The site on transcription elongation factor 1 homolog posed a problem of mixed chemistry. Its strands presented isoleucine, methionine and tyrosine side chains among polar and charged ones, with a loop and part of a helix completing the surface. An antibody Fv had to cover the nonpolar groups while leaving their polar neighbours either water or a suitable partner.

Target sequence: MGKRKSRAKPVKRMEQKVPTTFDCPFCNHEKAVDCKIDKDTSIGSIRCRVCNESYQMITNYLSEPIDVYSEWIDQCEAANQ

Starting Fv: VH: QVQLQESGPGLVKPSETLSLTCTVSGFSIIGYLWHWVRQAPGKGLEWLGVIHQTGSTAYNTPFTSRLTISVDTSKNQFSLKLSSVTAADTAVYYCARDEDFYFDHWGQGTLVTVSS VL: EIVLTQSPDFQSVTPKEKVTITCRASQSVGDKLHWYQQKPDQSPKLLIKHVSESVSGIPSRFSGSGSGTDFTLTINSLEAEDAATYYCQQFKSNPPTFGQGTKLEIK

This is the structural model for those sequences.
Amino acid sequence: MGKRKSRAKPVKRMEQKVPTTFDCPFCNHEKAVDCKIDKDTSIGSIRCRVCNESYQMITNYLSEPIDVYSEWIDQCEAANQ
Amino acid sequence: QVQLQESGPGLVKPSETLSLTCTVSGFSIIGYLWHWVRQAPGKGLEWLGVIHQTGSTAYNTPFTSRLTISVDTSKNQFSLKLSSVTAADTAVYYCARDEDFYFDHWGQGTLVTVSS
Amino acid sequence: EIVLTQSPDFQSVTPKEKVTITCRASQSVGDKLHWYQQKPDQSPKLLIKHVSESVSGIPSRFSGSGSGTDFTLTINSLEAEDAATYYCQQFKSNPPTFGQGTKLEIK
């Protein structure tokens, strides 16, 4: 009956933000990579502020920044095989 | 230097399928989004759709029932099939690379004429 | 879908003039507004990205400005080789769309 009026999910009383910044797999700078998911185009994009390496992919409504980053890492590893 | 080149038949009969391939050279198809855009003679530019290296696509709404975009990463190519064509599909077809929501490289374009 | 309306549709211009082309969007496009040049029988070529950012290899006489729904491409000191059709393009949302074009001819 009485649900909380905040965000509908009682995330243990503490809010945590989904990470949107990551380490660069090319230049190894910590937290140098920014990821954005554009809901209006369903395009995820990621770019290193230091070396300017980048990646884009088509996302769906369940995608999170970490998913774009993970796909990028997988592609980097596949290229090295 | 990145180069894109469209290829395919320049004449297609009504009701048949238009089929084009974009060959990418000087750069890997991996890591970018790849688009098809067309331009009817004397008209403006019309976006058709986009593909990612994984095969994921998005299509412009009027074309969702007739358009298929595909990719072959081993050949560094992506392709377009547009079924059930009419004279309204006569246009120059361009492939293009999406860098960051803009098209930084375009193919030279290929005219496809739909005629009996 | 977002409609882009350019003005003027056509302009006959004299070399060394300053030329201004406008692009009005039916709704806000943020910084996802770009400009292309298309010469006869050629593919479009990117001139300005993200409203006002320069593109390598493009002459500095080309500049862009604007925000929200109103955008401008400026050509300072027009050259004969700039005779072409100019398009604005948005990718704020799907589908990306283009303006109807502005054709510049040299007097």

The structures and effects described here were computational: a prediction, not an assay, decided each outcome. Residues are numbered sequentially along each chain, not by an antibody convention. Those marked heavy or light belong to the Fv, and each candidate was made from, and compared with, the best design so far.

## Candidate 1: heavy F101R

Heavy F101, in CDR-H3, lay against target D38, T41 and I43. Its replacement by arginine was disfavored by the calculation, and the starting design was kept. No reliable binding geometry emerged. Arginine might in principle have paired with target D38, but any such gain apparently failed to repay the loss of a flat, nonpolar ring.

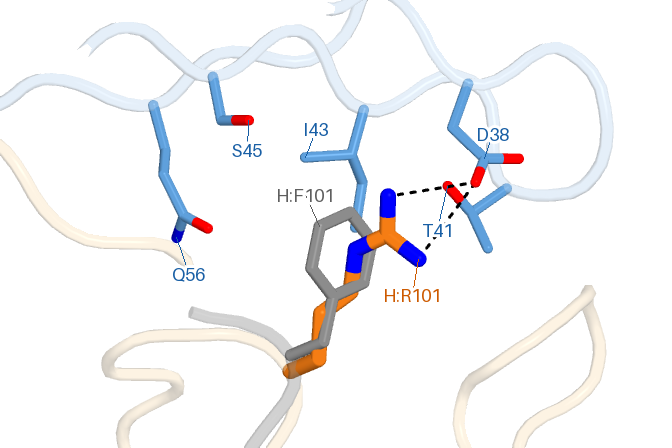
Heavy F101R is shown with the old side chain in gray, the new one in orange, and target D38, T41, I43, S45 and Q56 in blue. The close-ups each come from a single predicted structure, whose polar contacts are dashed; only those that persist from model to model count as bonds in the text.

## Candidate 2: heavy A58Y

Tyrosine replaced heavy A58, a CDR-H2 residue that only grazed target I58. The modelled interface improved, and this candidate became the best design so far. The tyrosine brushed target S42 as well as I58. A longer side chain probably covered surface beyond the reach of alanine, although the contacts remained marginal.

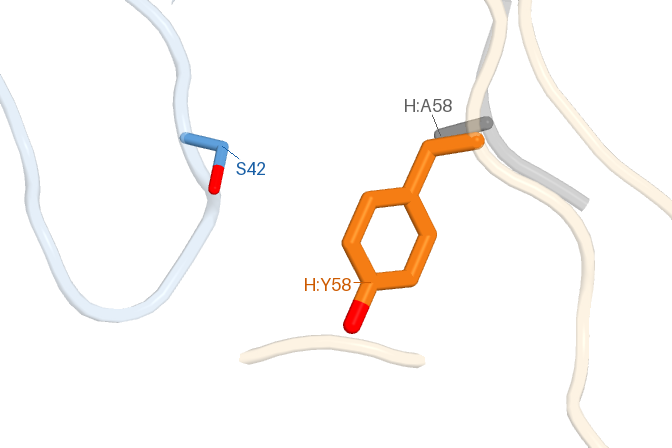
Heavy A58Y is shown beside target S42.

## Candidate 3: heavy F101D

The ring of heavy F101, resting on target D38, T41 and I43, was exchanged for aspartate. The modelled interface deteriorated sharply, and phenylalanine stayed. The Fv could not be placed with confidence. Aspartate presumably removed nonpolar cover, as arginine had, while also bringing a negative charge toward target D38.

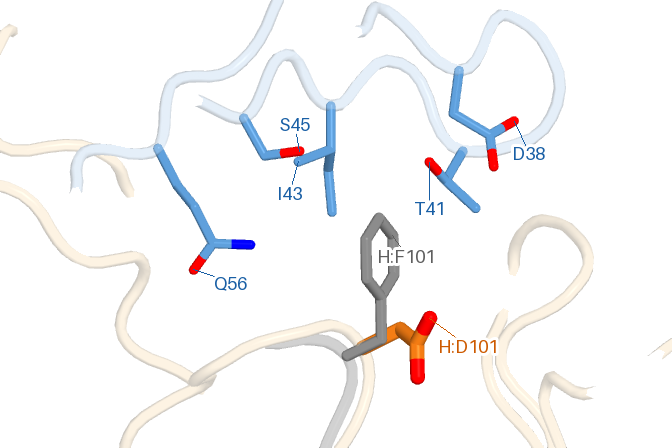
Heavy F101D appears with target D38, T41, I43, S45 and Q56.

## Candidate 4: heavy Y58L

Heavy Y58, in glancing contact with target S42 and I58, was changed to leucine. The calculation favored the substitution, which was carried forward. Leucine settled against target I58, where both alanine and tyrosine had only skimmed it. A branched aliphatic group of intermediate size seemed the closer match to the isoleucine surface.

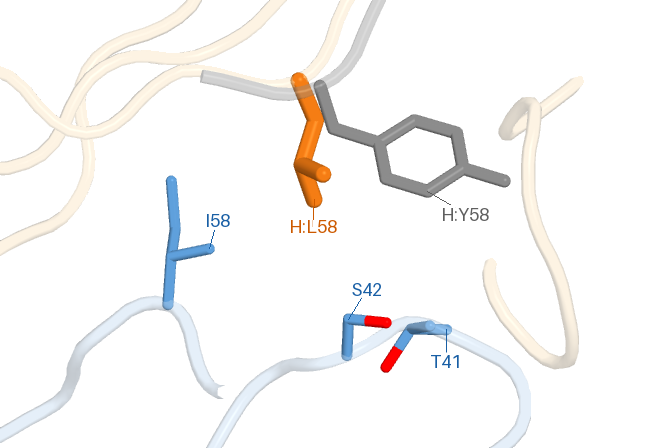
Target T41, S42 and I58 are drawn around heavy Y58L.

## Candidate 5: light N94Y

In CDR-L3, light N94 shared a main-chain hydrogen bond with target D40, hydrogen-bonded to the backbone of target T41, and packed against that threonine. Tyrosine here was strongly disfavored by the calculation and was set aside. The prediction gave no dependable arrangement of the complex. The ring was probably too bulky for a position so close to the target loop.

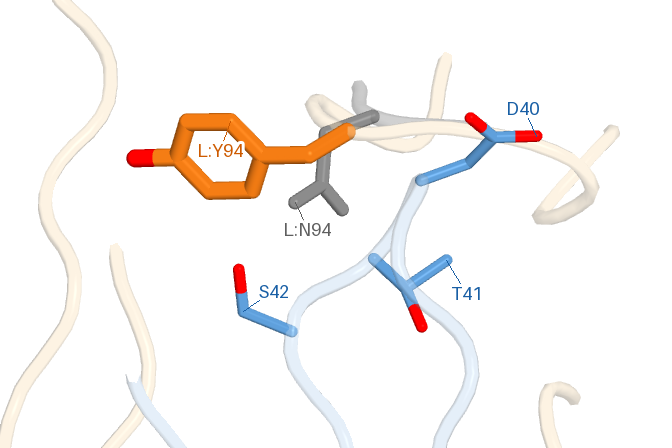
Light N94Y is shown with target D40, T41 and S42.

## Candidate 6: heavy T57I

Heavy T57 of CDR-H2, at the fringe of target I58, became isoleucine, which kept the branching but removed the hydroxyl. The modelled interface was essentially unchanged, so threonine was retained. Isoleucine made the same faint contact, suggesting that extra hydrophobicity was of little use without closer packing.

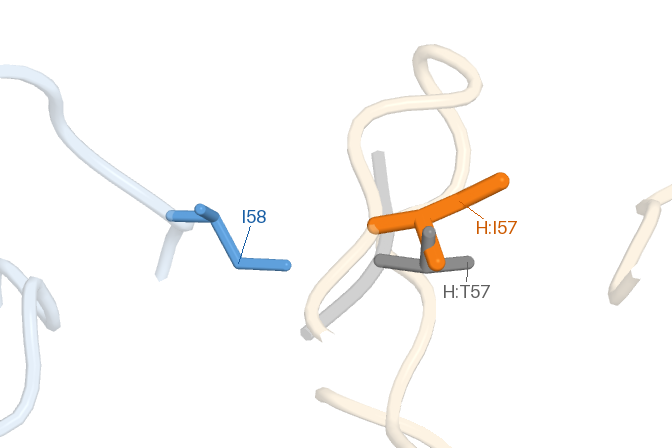
Heavy T57I appears beside target I58.

## Candidate 7: heavy I51Y

Tyrosine was substituted for heavy I51, another CDR-H2 residue in slight contact with target I58. A large deterioration of the modelled interface followed, and the candidate was dropped. The tyrosine had no consistent contact with the target. Elsewhere, heavy T54 gained packing against target E71, while light N94 lost its main-chain hydrogen bond with target D40. Changes in both chains suggested that the ring had disturbed CDR-H2 and shifted the seating of the Fv.

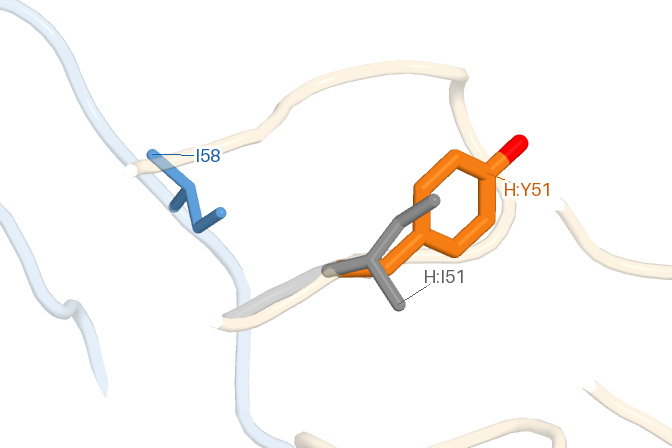
Heavy I51Y is drawn with target I58.

## Candidate 8: light N94S

Light N94, hydrogen-bonded to the backbone of target D40 and T41, was shortened to serine. The calculation showed no clear preference, and asparagine remained. Serine preserved both bonds and the packing on target T41. Heavy L58 gained contact with target S42, and light S93 with target D40. Against this, heavy G31 lost its main-chain bond to target Q56, and target D38 lost both its packing with heavy F101 and its salt bridge with light K32. These changes may have offset one another, with either small polar residue able to fit the loop.

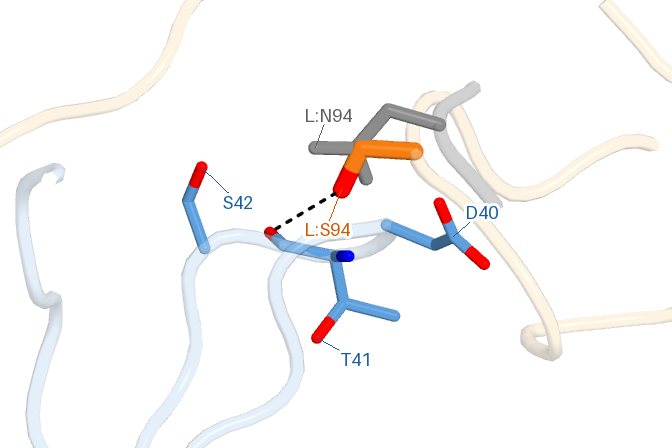
Target D40, T41 and S42 are shown near light N94S.

## Candidate 9: heavy L33D

Heavy L33, in CDR-H1, nestled against target I43, Q56 and M57. With aspartate in its place the modelled interface deteriorated greatly, and leucine was kept. No trustworthy pose was obtained. The likely cost was that of stripping water from a carboxylate beside isoleucine and methionine, neither of which could compensate its charge.

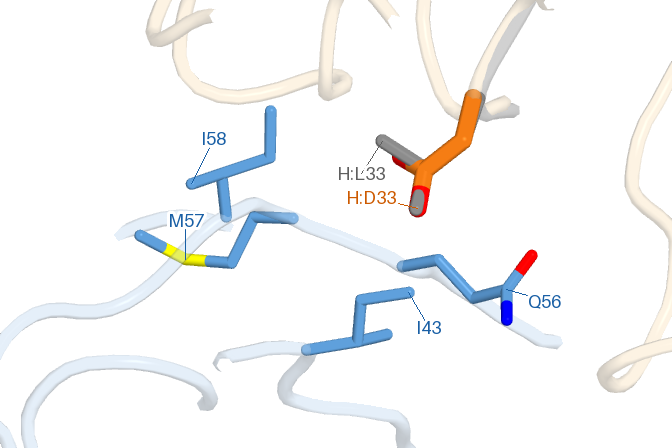
Heavy L33D, laid onto the earlier design's pose, is shown with target I43, Q56, M57 and I58.

## Candidate 10: heavy E99L

Leucine replaced heavy E99, the CDR-H3 residue that formed a salt bridge with target R47. The substitution was neither favored nor disfavored, and it was not carried forward. The ion pair disappeared, leaving only a slight touch on target Q56. The bridge may have contributed little overall, as is common when both charges can be well solvated apart.

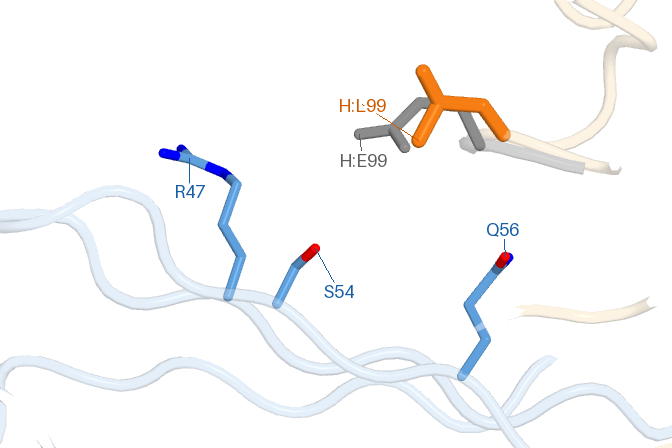
Heavy E99L appears with target R47, S54 and Q56.

## Candidate 11: heavy L58W

Heavy L58, seated against target I58, was enlarged to tryptophan. This candidate was disfavored by the calculation, so leucine stayed. Despite its size, the indole scarcely met target I58. Taken with alanine and tyrosine, it suggested that the position rewarded a matching shape more than sheer surface area.

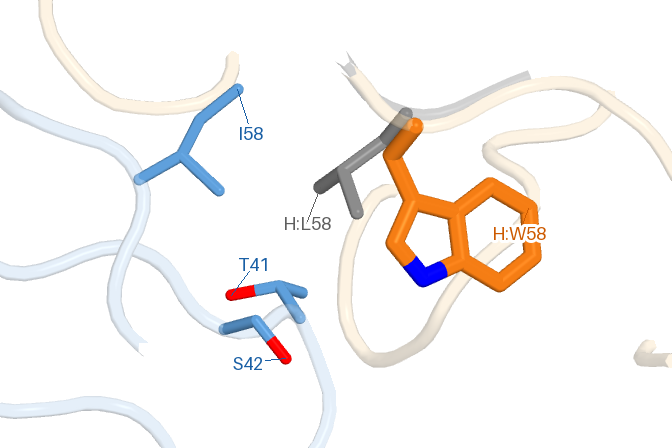
Heavy L58W is shown with target T41, S42 and I58.

## Candidate 12: heavy I51V

Heavy I51, which just reached target I58, was trimmed by one carbon to valine. The modelled interface held steady, and the best design so far kept isoleucine. Valine retained the marginal contact. The contrast with tyrosine implied that a compact aliphatic residue served here mainly to support the antibody's own structure.

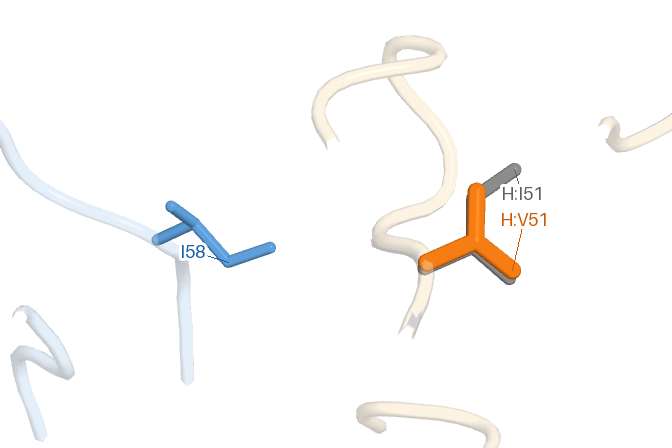
Target I58 is drawn beside heavy I51V.

## Candidate 13: heavy D98L

In CDR-H3, heavy D98 made only tenuous contact with target I43 and Q56. When it was changed to leucine, the modelled interface improved, giving a new best design so far. The backbone of heavy L98 formed a hydrogen bond to target Q56, and heavy H52 and Q53 both gained packing against target Y55. Since a leucine side chain cannot hydrogen-bond, the benefit was probably indirect: a nonpolar group in place of a charge may have let the heavy-chain loops settle more closely on the strand.

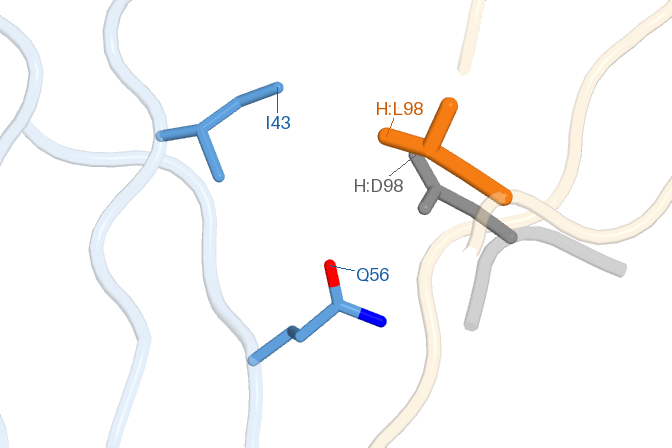
Heavy D98L is shown with target I43 and Q56.

## Candidate 14: heavy L98S

Serine took the place of heavy L98, whose backbone bonded to target Q56. The calculation disfavored this substitution, and leucine was retained. The hydrogen bond was gone, and serine merely grazed target Q56. Absence of charge thus seemed insufficient, and the nonpolar bulk of leucine probably helped to position the main chain.

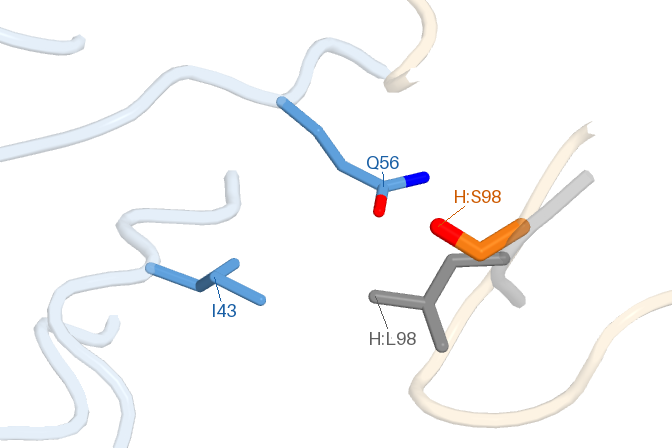
Heavy L98S appears beside target I43 and Q56.

## Candidate 15: light K92T

Light K92 of CDR-L3, the salt-bridge partner of target D40, was changed to threonine. The modelled interface stayed about level, and lysine was kept. Threonine lay loosely against target D38, D40 and T41, with no ion pair. As at heavy E99, the attraction between the charges may have done little more than repay their desolvation.

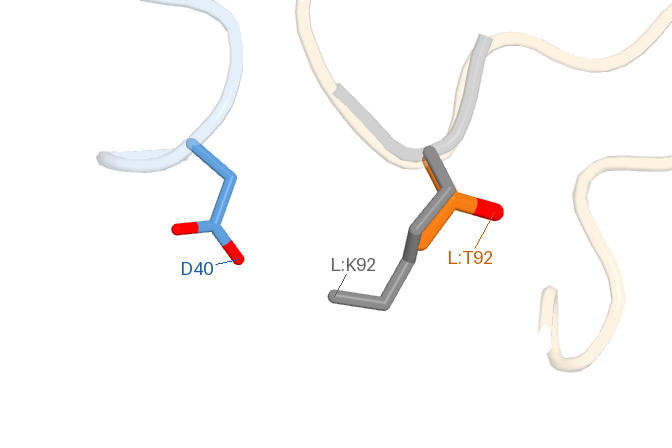
Light K92T is drawn with target D40.

## Candidate 16: heavy Q53H

Heavy Q53, in CDR-H2, hydrogen-bonded to target Y55 and Q75 and also leaned on that tyrosine. Substituting histidine made no appreciable difference to the calculation, so glutamine remained. Histidine kept both interactions with target Y55 but packed against Q75, on the target's helix, instead of bonding to it. The two kinds of contact appeared roughly interchangeable here.

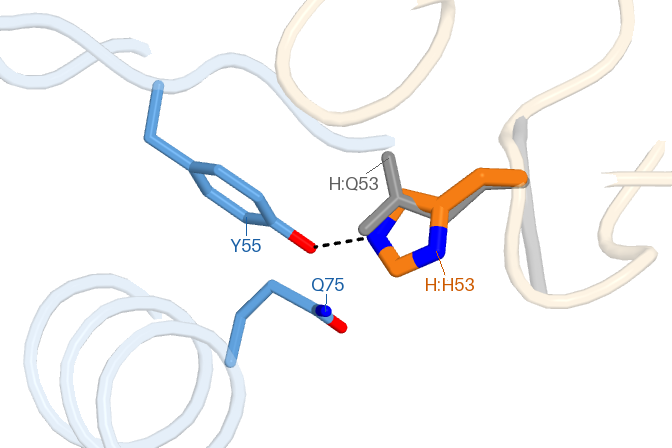
Target Y55 and Q75 are shown with heavy Q53H.

## Candidate 17: heavy L33Y

Heavy L33, packed against target I43, Q56 and M57, was replaced by tyrosine. The substitution was heavily disfavored by the calculation and was not adopted. The complex had no well-defined predicted geometry. The long, rigid ring probably overfilled the space, which, together with the aspartate result, pointed to constraints on both size and polarity.

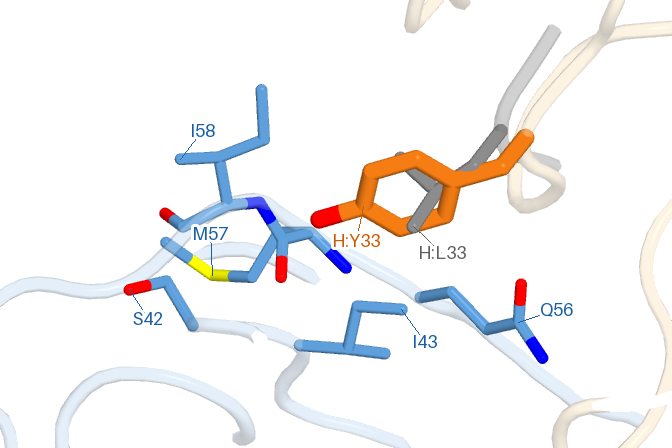
Heavy L33Y appears with target S42, I43, Q56, M57 and I58.

## The final design

Candidate 13 was the best design overall, differing from the start by heavy A58L and D98L. The calculation strongly favored it over the starting Fv, and its interface was predicted with confidence.

Final Fv: VH: QVQLQESGPGLVKPSETLSLTCTVSGFSIIGYLWHWVRQAPGKGLEWLGVIHQTGSTLYNTPFTSRLTISVDTSKNQFSLKLSSVTAADTAVYYCARLEDFYFDHWGQGTLVTVSS VL: EIVLTQSPDFQSVTPKEKVTITCRASQSVGDKLHWYQQKPDQSPKLLIKHVSESVSGIPSRFSGSGSGTDFTLTINSLEAEDAATYYCQQFKSNPPTFGQGTKLEIK

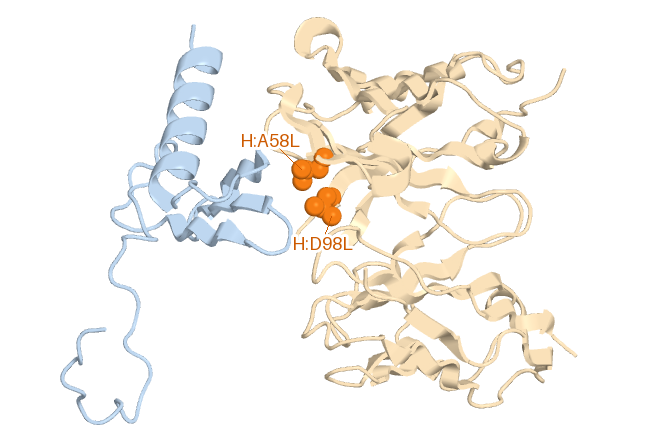
The whole final complex is shown with the target in pale blue, the Fv in pale orange, and heavy L58 and L98 as orange spheres.

The predictions favored nonpolar side chains of fitting size over the target's strands: leucine at heavy 33 against target I43, Q56 and M57, phenylalanine at heavy 101 against target D38, T41 and I43, and leucine at heavy 58 against target I58. Leucine was also preferred to aspartate or serine at heavy 98, where its backbone bonded to target Q56. Beside the target loop at D40 and T41, light 94 suited a small polar residue, either asparagine or serine. Heavy I30, G31 and H52 and light K32 and F91 also made contacts, as did heavy S56, but their preferences were not tested.

The calculation was more tolerant at heavy 53, which accepted histidine, and heavy 57, which accepted isoleucine. The salt bridges of heavy E99 and light K92 could each be given up singly with little predicted effect. What the predictions argued against was charge at heavy 101, aspartate at heavy 33, and a large aromatic ring in place of the compact residues at heavy 33, heavy 51 and light 94 or the leucine at heavy 58.